The starting design is an 83-residue minibinder set against a heme-binding protein from Methanomassiliicoccales. All structures and binding effects described here are computed predictions, and none has been measured.

Target sequence: MKHLGDAELRRYDDLVLATVYDMDDDEAFSLLFQYMNGNNDQESKLPMTAPVVSRSGEPADPDPEGMMAFMLPSDVKFAEAPKPLDPRAVLELKEGGLFAVMRLSGRAGRVDVQGRTEDLKAELKEADYVMDGRPFLMRYSSPFTSGFMRHNEVAVRVVPGPEKRE

Starting design: QEDVFIKLFRLFKKSIKSGDFDELRKELKKEGVPEKIIEDFISQVKEAKKEGDRREMYELFHDLLVYIEIIHGEAPEFPHFQQ

Folding the sequences together gives this model.
Amino acid sequence: MKHLGDAELRRYDDLVLATVYDMDDDEAFSLLFQYMNGNNDQESKLPMTAPVVSRSGEPADPDPEGMMAFMLPSDVKFAEAPKPLDPRAVLELKEGGLFAVMRLSGRAGRVDVQGRTEDLKAELKEADYVMDGRPFLMRYSSPFTSGFMRHNEVAVRVVPGPEKRE
Amino acid sequence: QEDVFIKLFRLFKKSIKSGDFDELRKELKKEGVPEKIIEDFISQVKEAKKEGDRREMYELFHDLLVYIEIIHGEAPEFPHFQQ
């Protein structure tokens, strides 16, 4: 595990996501939940996983495309994943690789997420890494504490910058 | 017979609309969730609703379902997203 100031570098394998775009939170969650619980072409129930992955679709966001996604279990391959019956949900393969991750304390409000994302970008520039995709928020809690404690991270896939390339 | 998670989601949606969590409490107790965890969950959902944070409400529910899978011994292997 390597650190870039407050950020960590992590290597992730390819991930299979069930994703919706540009949908309000109630509808987005319901659609993904139904998919995981049998509303798919195999009528299969998939175990719930953490974290829930999202990006903001707010009008002031320079990237207006909002999203919500559930990760499928690591033993489900993209080619074999149950297909959504609702065409607004899509299966996506998120390419694995090197990710820079920065933790948020407390609740992940929009201002806090924006500020932490800018912190992450600044750390990457200082360390000569280039973002390879858009930053995203991972939300989860610790299920073994004496209550629900939020654990949130901003993350982005990265590649070495020009001075690090081989 | 209705799947437990589908029933819990229906009860959750009913509860956040009505403000009455009694049916959800009873079902969560049947699933083995300790009363302290149930009440902490409900408290956080009510706070999120008060703040209009619907995404937080659903994320809390998602985490509760993951918790239930863990206590039932059904949790899958997860990617490396935790420290």
């Amino acid at each position: 595990m390597k650190h870039l100031g407050d950020a960590e570098l992590r290597r992730y394998d390819d991930l299979v996501l069930a994703t919706v775009y540009d949908m309000d939170d109630d509808e987005a969650f319901s659609l993904l939940f139904q998919y995981m619980n049998g509303n798919n072409d195999q009528e299969s129930k998939l175990p719930m996983t953490a974290p829930v992955v999202s990006r903001s679709g707010e009008p002031a966001d320079p990237d207006p495309e909002g999203m919500m996604a559930f990760m499928l279990p690591s033993d489900v391959k993209f080619a074999e994943a149950p297909k959504p019956l609702d065409p607004r949900a899509v299966l996506e393969l998120k390419e694995g690789g090197l990710f820079a991750v920065m933790r948020l304390s407390g609740r992940a409000g929009r201002v806090d997420v924006q500020g932490r994302t800018e912190d992450l970008k600044a750390e990457l520039k200082e360390a000569d890494y280039v973002m390879d995709g858009r930053p995203f928020l991972m939300r989860y809690s610790s299920p073994f504490t004496s209550g629900f404690m939020r654990h949130n991270e901003v993350a982005v896939r990265v590649v070495p910058g020009p001075e690090k390339r081989e | 017979q209705e799947d437990v998670f589908i029933k819990l989601f229906r009860l959750f949606k009913k509860s956040i609309k009505s403000g009455d969590f009694d049916e959800l409490r009873k079902e969560l107790k049947k699933e083995g969730v300790p009363e302290k965890i149930i009440e902490d969950f409900i408290s956080q959902v009510k706070e999120a609703k008060k703040e209009g944070d619907r995404r937080e409400m659903y994320e809390l529910f998602h985490d509760l379902l993951v918790y239930i899978e863990i206590i039932h011994g059904e949790a899958p292997e997860f990617p490396h997203f935790q420290q």

The binder's fourth helix supplies most of the interface. Its Phe61, His62, Leu65 and Val66 cover a hydrophobic patch formed by target Phe29, Phe33, Met48, Val52 and Phe70, helped by Phe5 and Phe9 from the first helix. Charged residues on the fourth helix pair with target Asp25, Asp26, Arg139 and Arg150. The third helix rests against target Phe148, and the binder's C-terminal tail extends toward target Tyr12 and Leu15.

## Round 1: Phe41→Ile

Phe41→Ile, in the binder's third helix, leaves predicted affinity about the same. Both side chains lie against target Phe148, which suggests that this contact does not require an aromatic ring. The starting design is kept.

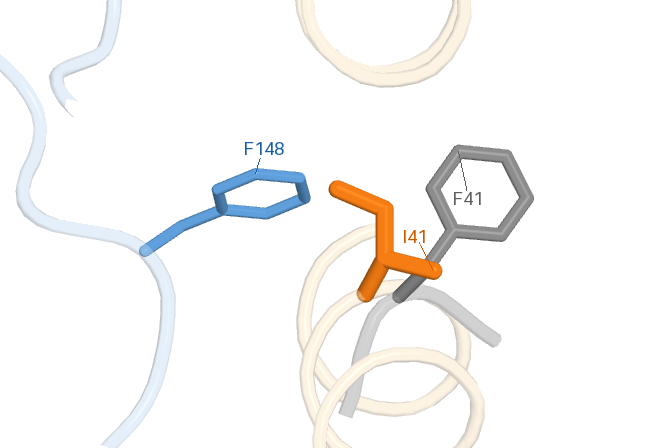
Phe41→Ile beside target Phe148, with the old side chain in gray, the new one in orange and the target in blue. In every panel, a dashed line is a polar contact in that particular model; the text goes by what most predictions agree on, which may be fewer bonds.

## Round 2: Phe9→Ile + Glu69→Val

Phe9→Ile + Glu69→Val, in the first and fourth helices, is predicted to weaken binding. Ile9 still meets target Phe29 and Phe33 but no longer reaches Ser30. Glu69 lies against target Pro47 and Met48 and hydrogen-bonds to the Met48 backbone, whereas valine only grazes Met48 and has no side-chain group to make that bond. Either shorter residue could be responsible, and neither is kept.

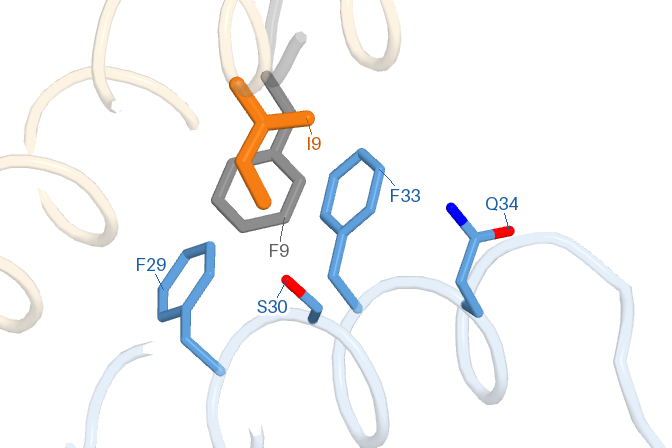
Phe9→Ile with target Phe29, Ser30, Phe33 and Gln34.

## Round 3: Phe61→Arg

With Phe61→Arg in the fourth helix, predicted affinity decreases sharply. Arginine keeps the contact with target Phe29 and adds a salt bridge to target Asp26, while binder Tyr58 stops packing against that aspartate. The likely cost is placing a charge where an aromatic ring covers hydrophobic surface, a penalty that one new salt bridge need not repay. Phe61 stays.

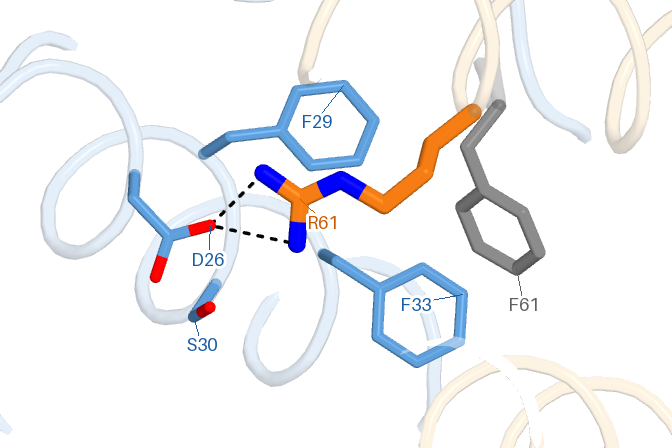
Phe61→Arg among target Asp26, Phe29, Ser30 and Phe33.

## Round 4: Leu64→Lys + Tyr67→Ile

Leu64→Lys + Tyr67→Ile, both in the fourth helix, is expected to have little effect on affinity. Leu64 brushes target Phe148 and Tyr67 rests on target Pro143, while neither replacement holds a lasting contact. These interactions appear dispensable in the starting design, but removing them gains nothing, so the pair is dropped.

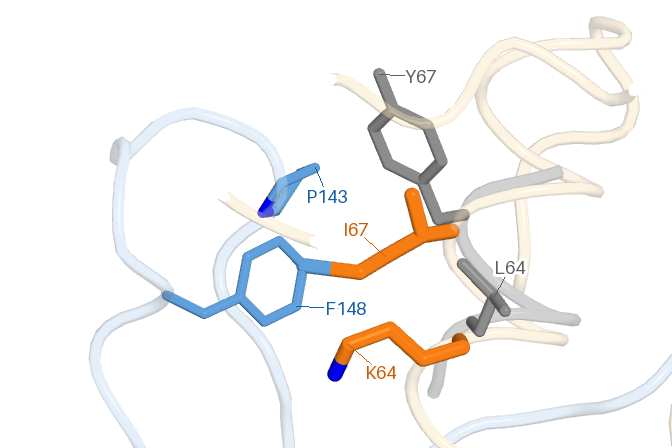
Leu64→Lys + Tyr67→Ile near target Pro143 and Phe148.

## Round 5: Pro79→Ile

In the tail, Pro79→Ile makes no clear difference to predicted binding. Proline touches target Leu15, whereas isoleucine meets target Met71 and forms a backbone-to-backbone hydrogen bond with target Ala50. Binder Glu77 also gains hydrogen bonds, but binder Glu59 loses its salt bridge to target Arg139. The gains and losses may cancel, and the starting design remains the best design so far.

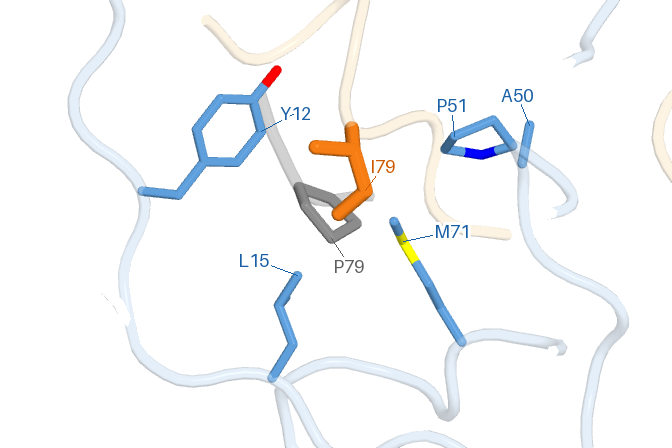
Pro79→Ile with target Tyr12, Leu15, Ala50, Pro51 and Met71.

## Round 6: Asp63→Leu

Asp63→Leu, in the fourth helix, is predicted to strengthen binding. The aspartate hydrogen-bonds to target Ser141, touches Phe148 and forms a salt bridge with Arg150. Leucine gives up the polar bonds and nestles among target Val52, Arg139, Tyr140, Ser141 and Phe148. Along the binder's third helix, Asp40, Gln44 and Glu47 also gain contacts.

A carboxylate pays heavily for shedding water, even when it finds partners. This site probably suits a nonpolar side chain that fills the space without that cost. Leu63 is carried forward.

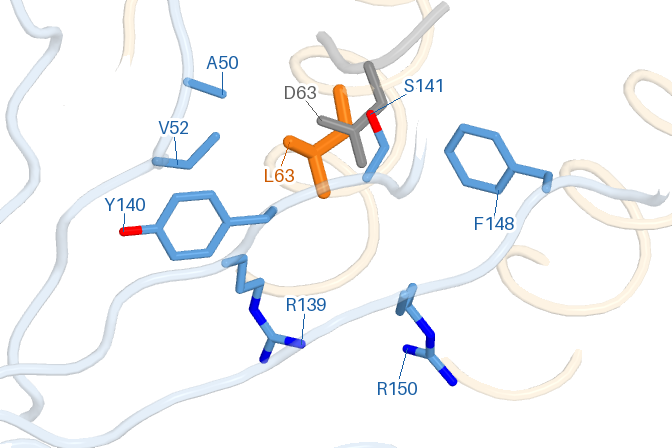
Asp63→Leu amid target Val52, Arg139, Tyr140, Ser141, Phe148 and Arg150.

## Round 7: Phe5→Trp

Adding Phe5→Trp to the first helix of the Leu63 design leaves predicted affinity essentially unchanged. Tryptophan keeps the contact with target Phe33 and trades target Met48 for Asn37 and Lys45. The larger ring seems to relocate the packing without improving it, so Phe5 is retained.

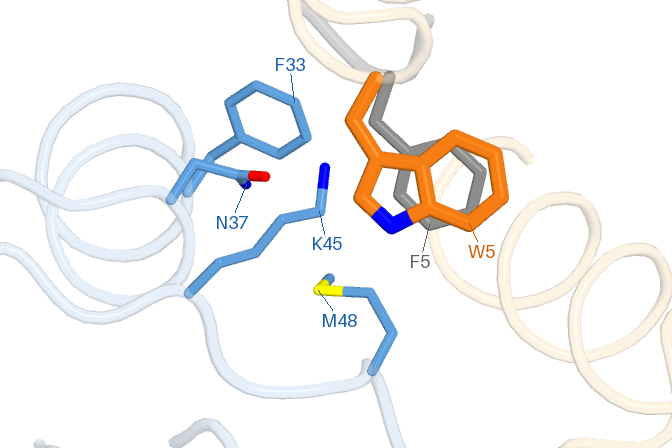
Phe5→Trp with target Phe33, Asn37, Lys45 and Met48.

## Round 8: Glu47→Asp + Pro79→Ala

Glu47→Asp + Pro79→Ala, in the third helix and tail, is predicted to bind about as well as the best design so far. Glu47 lies along target Arg107, which the shorter aspartate scarcely reaches. Pro79 now sits against target Pro51 and Met71, and alanine keeps only the former while adding a backbone hydrogen bond to target Ala50. As in round 5, that bond comes with no net benefit. Neither substitution is kept.

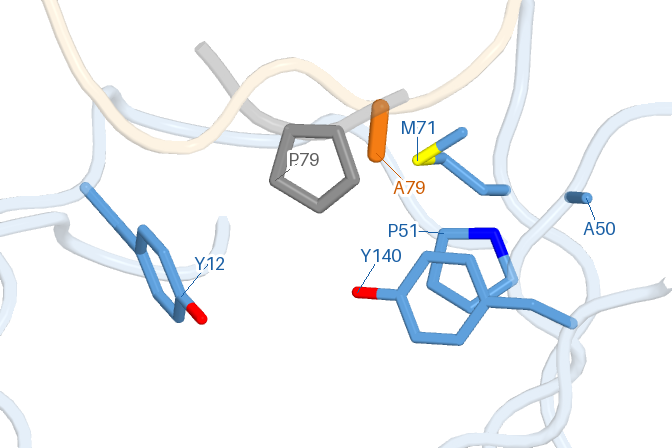
Pro79→Ala near target Tyr12, Ala50, Pro51, Met71 and Tyr140.

## Round 9: Lys36→Ala + Ile37→Glu

Predicted affinity holds steady with Lys36→Ala + Ile37→Glu in the third helix. Alanine loses the lysine's contact with target Ser146. Glutamate preserves the isoleucine's packing against target Gly147 and Phe148 and adds a hydrogen bond to the Phe148 backbone. Such a bond must compete with water, which may limit its value. The pair is set aside.

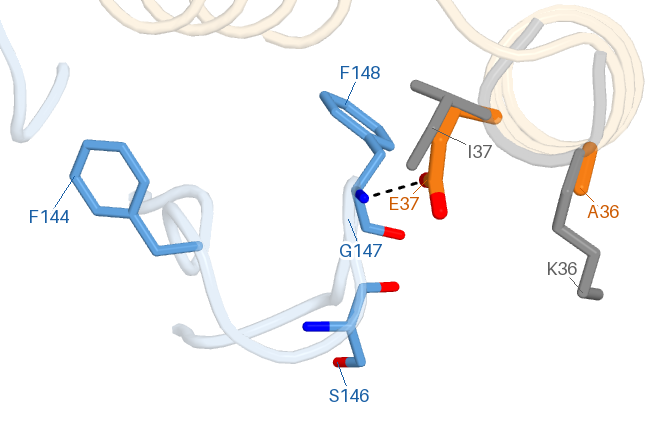
Lys36→Ala + Ile37→Glu beside target Phe144, Ser146, Gly147 and Phe148.

## Round 10: His62→Tyr + Pro79→Gly

His62→Tyr + Pro79→Gly, in the fourth helix and tail, is expected to enhance affinity. Like histidine, tyrosine contacts target Phe29, Met48, Val52 and Phe70 and hydrogen-bonds to the backbone of target Thr49, but it also packs against that threonine. Glycine gives up the proline's contacts with target Pro51 and Met71 and only skims Ala50, while binder Phe81 gains a contact with target Met71.

The larger ring may fill the hydrophobic site more completely, and a more flexible tail may settle more comfortably. Because the substitutions arrive together, neither can take the credit alone. Both join Leu63 in the best design so far.

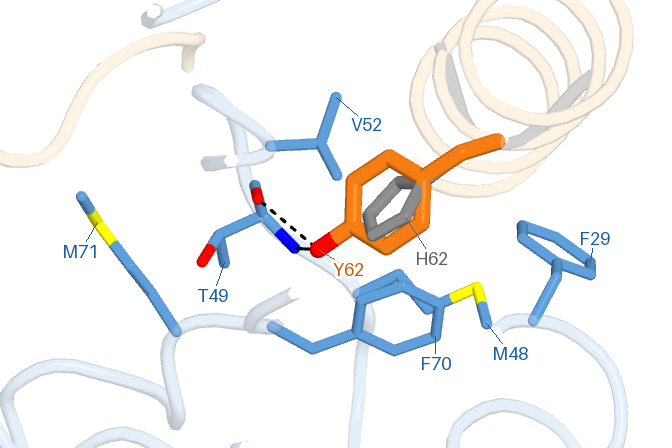
His62→Tyr among target Phe29, Met48, Thr49, Val52, Phe70 and Met71.

## Round 11: Phe81→Tyr

Phe81→Tyr in the tail has little predicted effect on binding. Both rings touch target Tyr12, Leu15, Met71 and Met138, but tyrosine loses target Pro51 and Tyr140. Its hydroxyl finds no hydrogen bond to the target and so appears to add nothing. Phe81 stays.

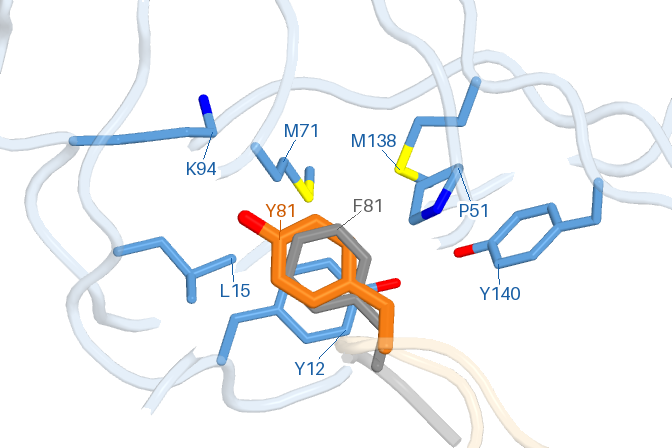
Phe81→Tyr with target Tyr12, Leu15, Pro51, Met71, Met138 and Tyr140.

## Round 12: Phe78→Tyr

Phe78→Tyr, also in the tail, leaves expected affinity much as it is. Tyrosine retains the contact with target Pro143, adds target Ala50 and Ser141, and hydrogen-bonds to the backbones of Ser141 and Ser142. The contacts do not explain why these additions bring no gain. The substitution is not carried forward.

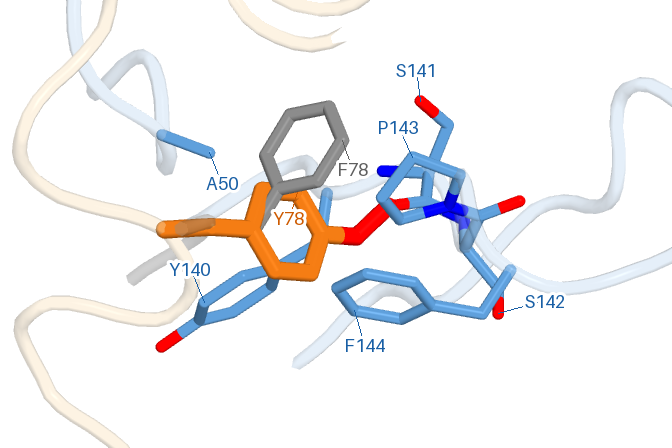
Phe78→Tyr beside target Ala50, Ser141, Ser142 and Pro143.

## Round 13: Ile70→Tyr + His80→Trp

Ile70→Tyr + His80→Trp, in the fourth helix and tail, produces no clear change in predicted affinity. Ile70 has no persistent partner in the best design so far, while tyrosine reaches target Pro143. His80 touches target Leu15, Met71 and Ser74, and tryptophan leaves the serine to spread onto target Tyr12, Pro51, Lys94, Phe136 and Met138. Meanwhile binder Phe81 loses target Pro51 and Met71, so the neighboring rings may compete for one surface. Both substitutions are dropped.

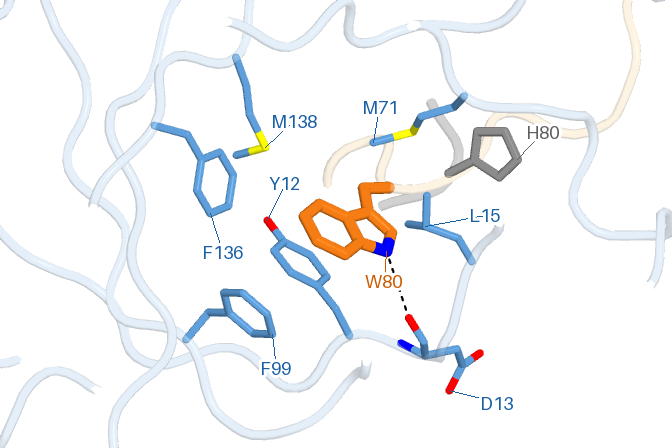
His80→Trp with target Tyr12, Leu15, Met71, Phe99, Phe136 and Met138.

## Round 14: Arg54→Lys + His80→Trp

With Arg54→Lys + His80→Trp, modelled binding again stays level. Lysine preserves the arginine's salt bridge from the fourth helix to target Asp26, suggesting that either positive residue serves. Tryptophan once more covers more of the target than histidine does, this time hydrogen-bonding to the backbone of target Asp13. Possibly offsetting this, binder Phe81 loses target Tyr12, and binder Tyr58 loses its hydrogen bond to target Asp26. The pair is not adopted.

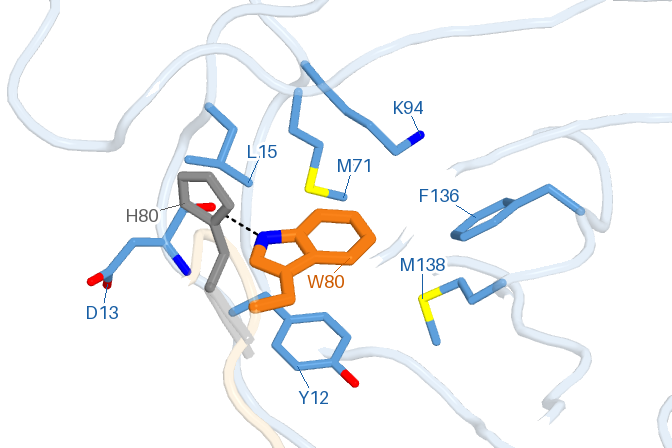
His80→Trp with target Tyr12, Asp13, Leu15, Met71, Lys94, Phe136 and Met138.

## Round 15: Tyr62→Gln

Tyr62→Gln in the fourth helix is expected to reduce affinity. Glutamine still reaches target Phe29, Met48, Val52 and Phe70 and keeps the hydrogen bond to the Thr49 backbone. However, it no longer packs against that threonine, and binder Leu63 loses target Phe148. The hydrogen bond alone therefore seems insufficient, with a broad ring suiting these nonpolar surroundings better than a flexible amide. Tyr62 is retained.

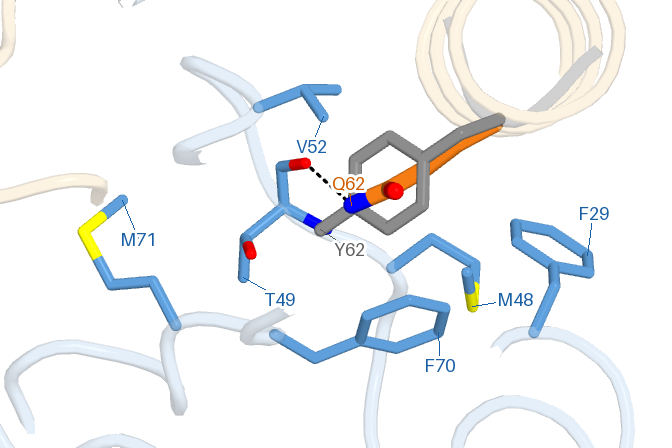
Tyr62→Gln among target Phe29, Met48, Thr49, Val52, Phe70 and Met71.

## The final design

The best design overall carries His62→Tyr + Asp63→Leu + Pro79→Gly. Its predicted binding is far stronger than that of the starting design, and its interface is modelled with confidence.

Final sequence: QEDVFIKLFRLFKKSIKSGDFDELRKELKKEGVPEKIIEDFISQVKEAKKEGDRREMYELFYLLLVYIEIIHGEAPEFGHFQQ

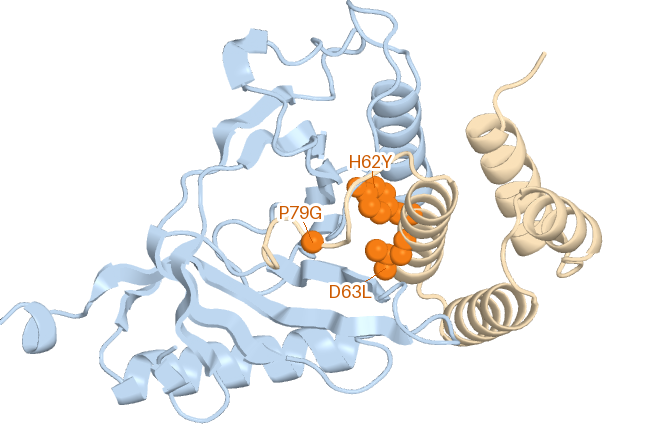
The whole final complex, with the target in pale blue, the binder in pale orange and the side chains that differ from the start as orange spheres.

## What this target wants from a binder

The predictions favor a hydrophobic face on the fourth helix, centered on binder positions 61 to 63. At 61, they favor phenylalanine against target Phe29. At 62, they favor an aromatic residue such as tyrosine, which can lie among target Phe29, Met48, Val52 and Phe70 while bonding to the Thr49 backbone. At 63, they favor leucine over aspartate, despite the nearby target arginines.

Around this core, the models retain binder Phe9 on the target's Phe29 and Phe33, and binder Glu69 bonded to the target's Met48 backbone. Positive residues at binder positions 54 and 55 face target Asp26 and Asp25, while glutamates at 56 and 59 face target Arg107, Arg139 and Arg150. The tested positions in the third helix and tail are more permissive, and extra bulk or hydrogen bonds there bring no clear predicted gain. Gly79 belongs to the best design, though its own contribution is unresolved.

The predictions argue against arginine at 61, glutamine at 62, a carboxylate at 63, and shortening the side chains at 9 and 69 together. In the core, they favor nonpolar packing even at the price of a salt bridge.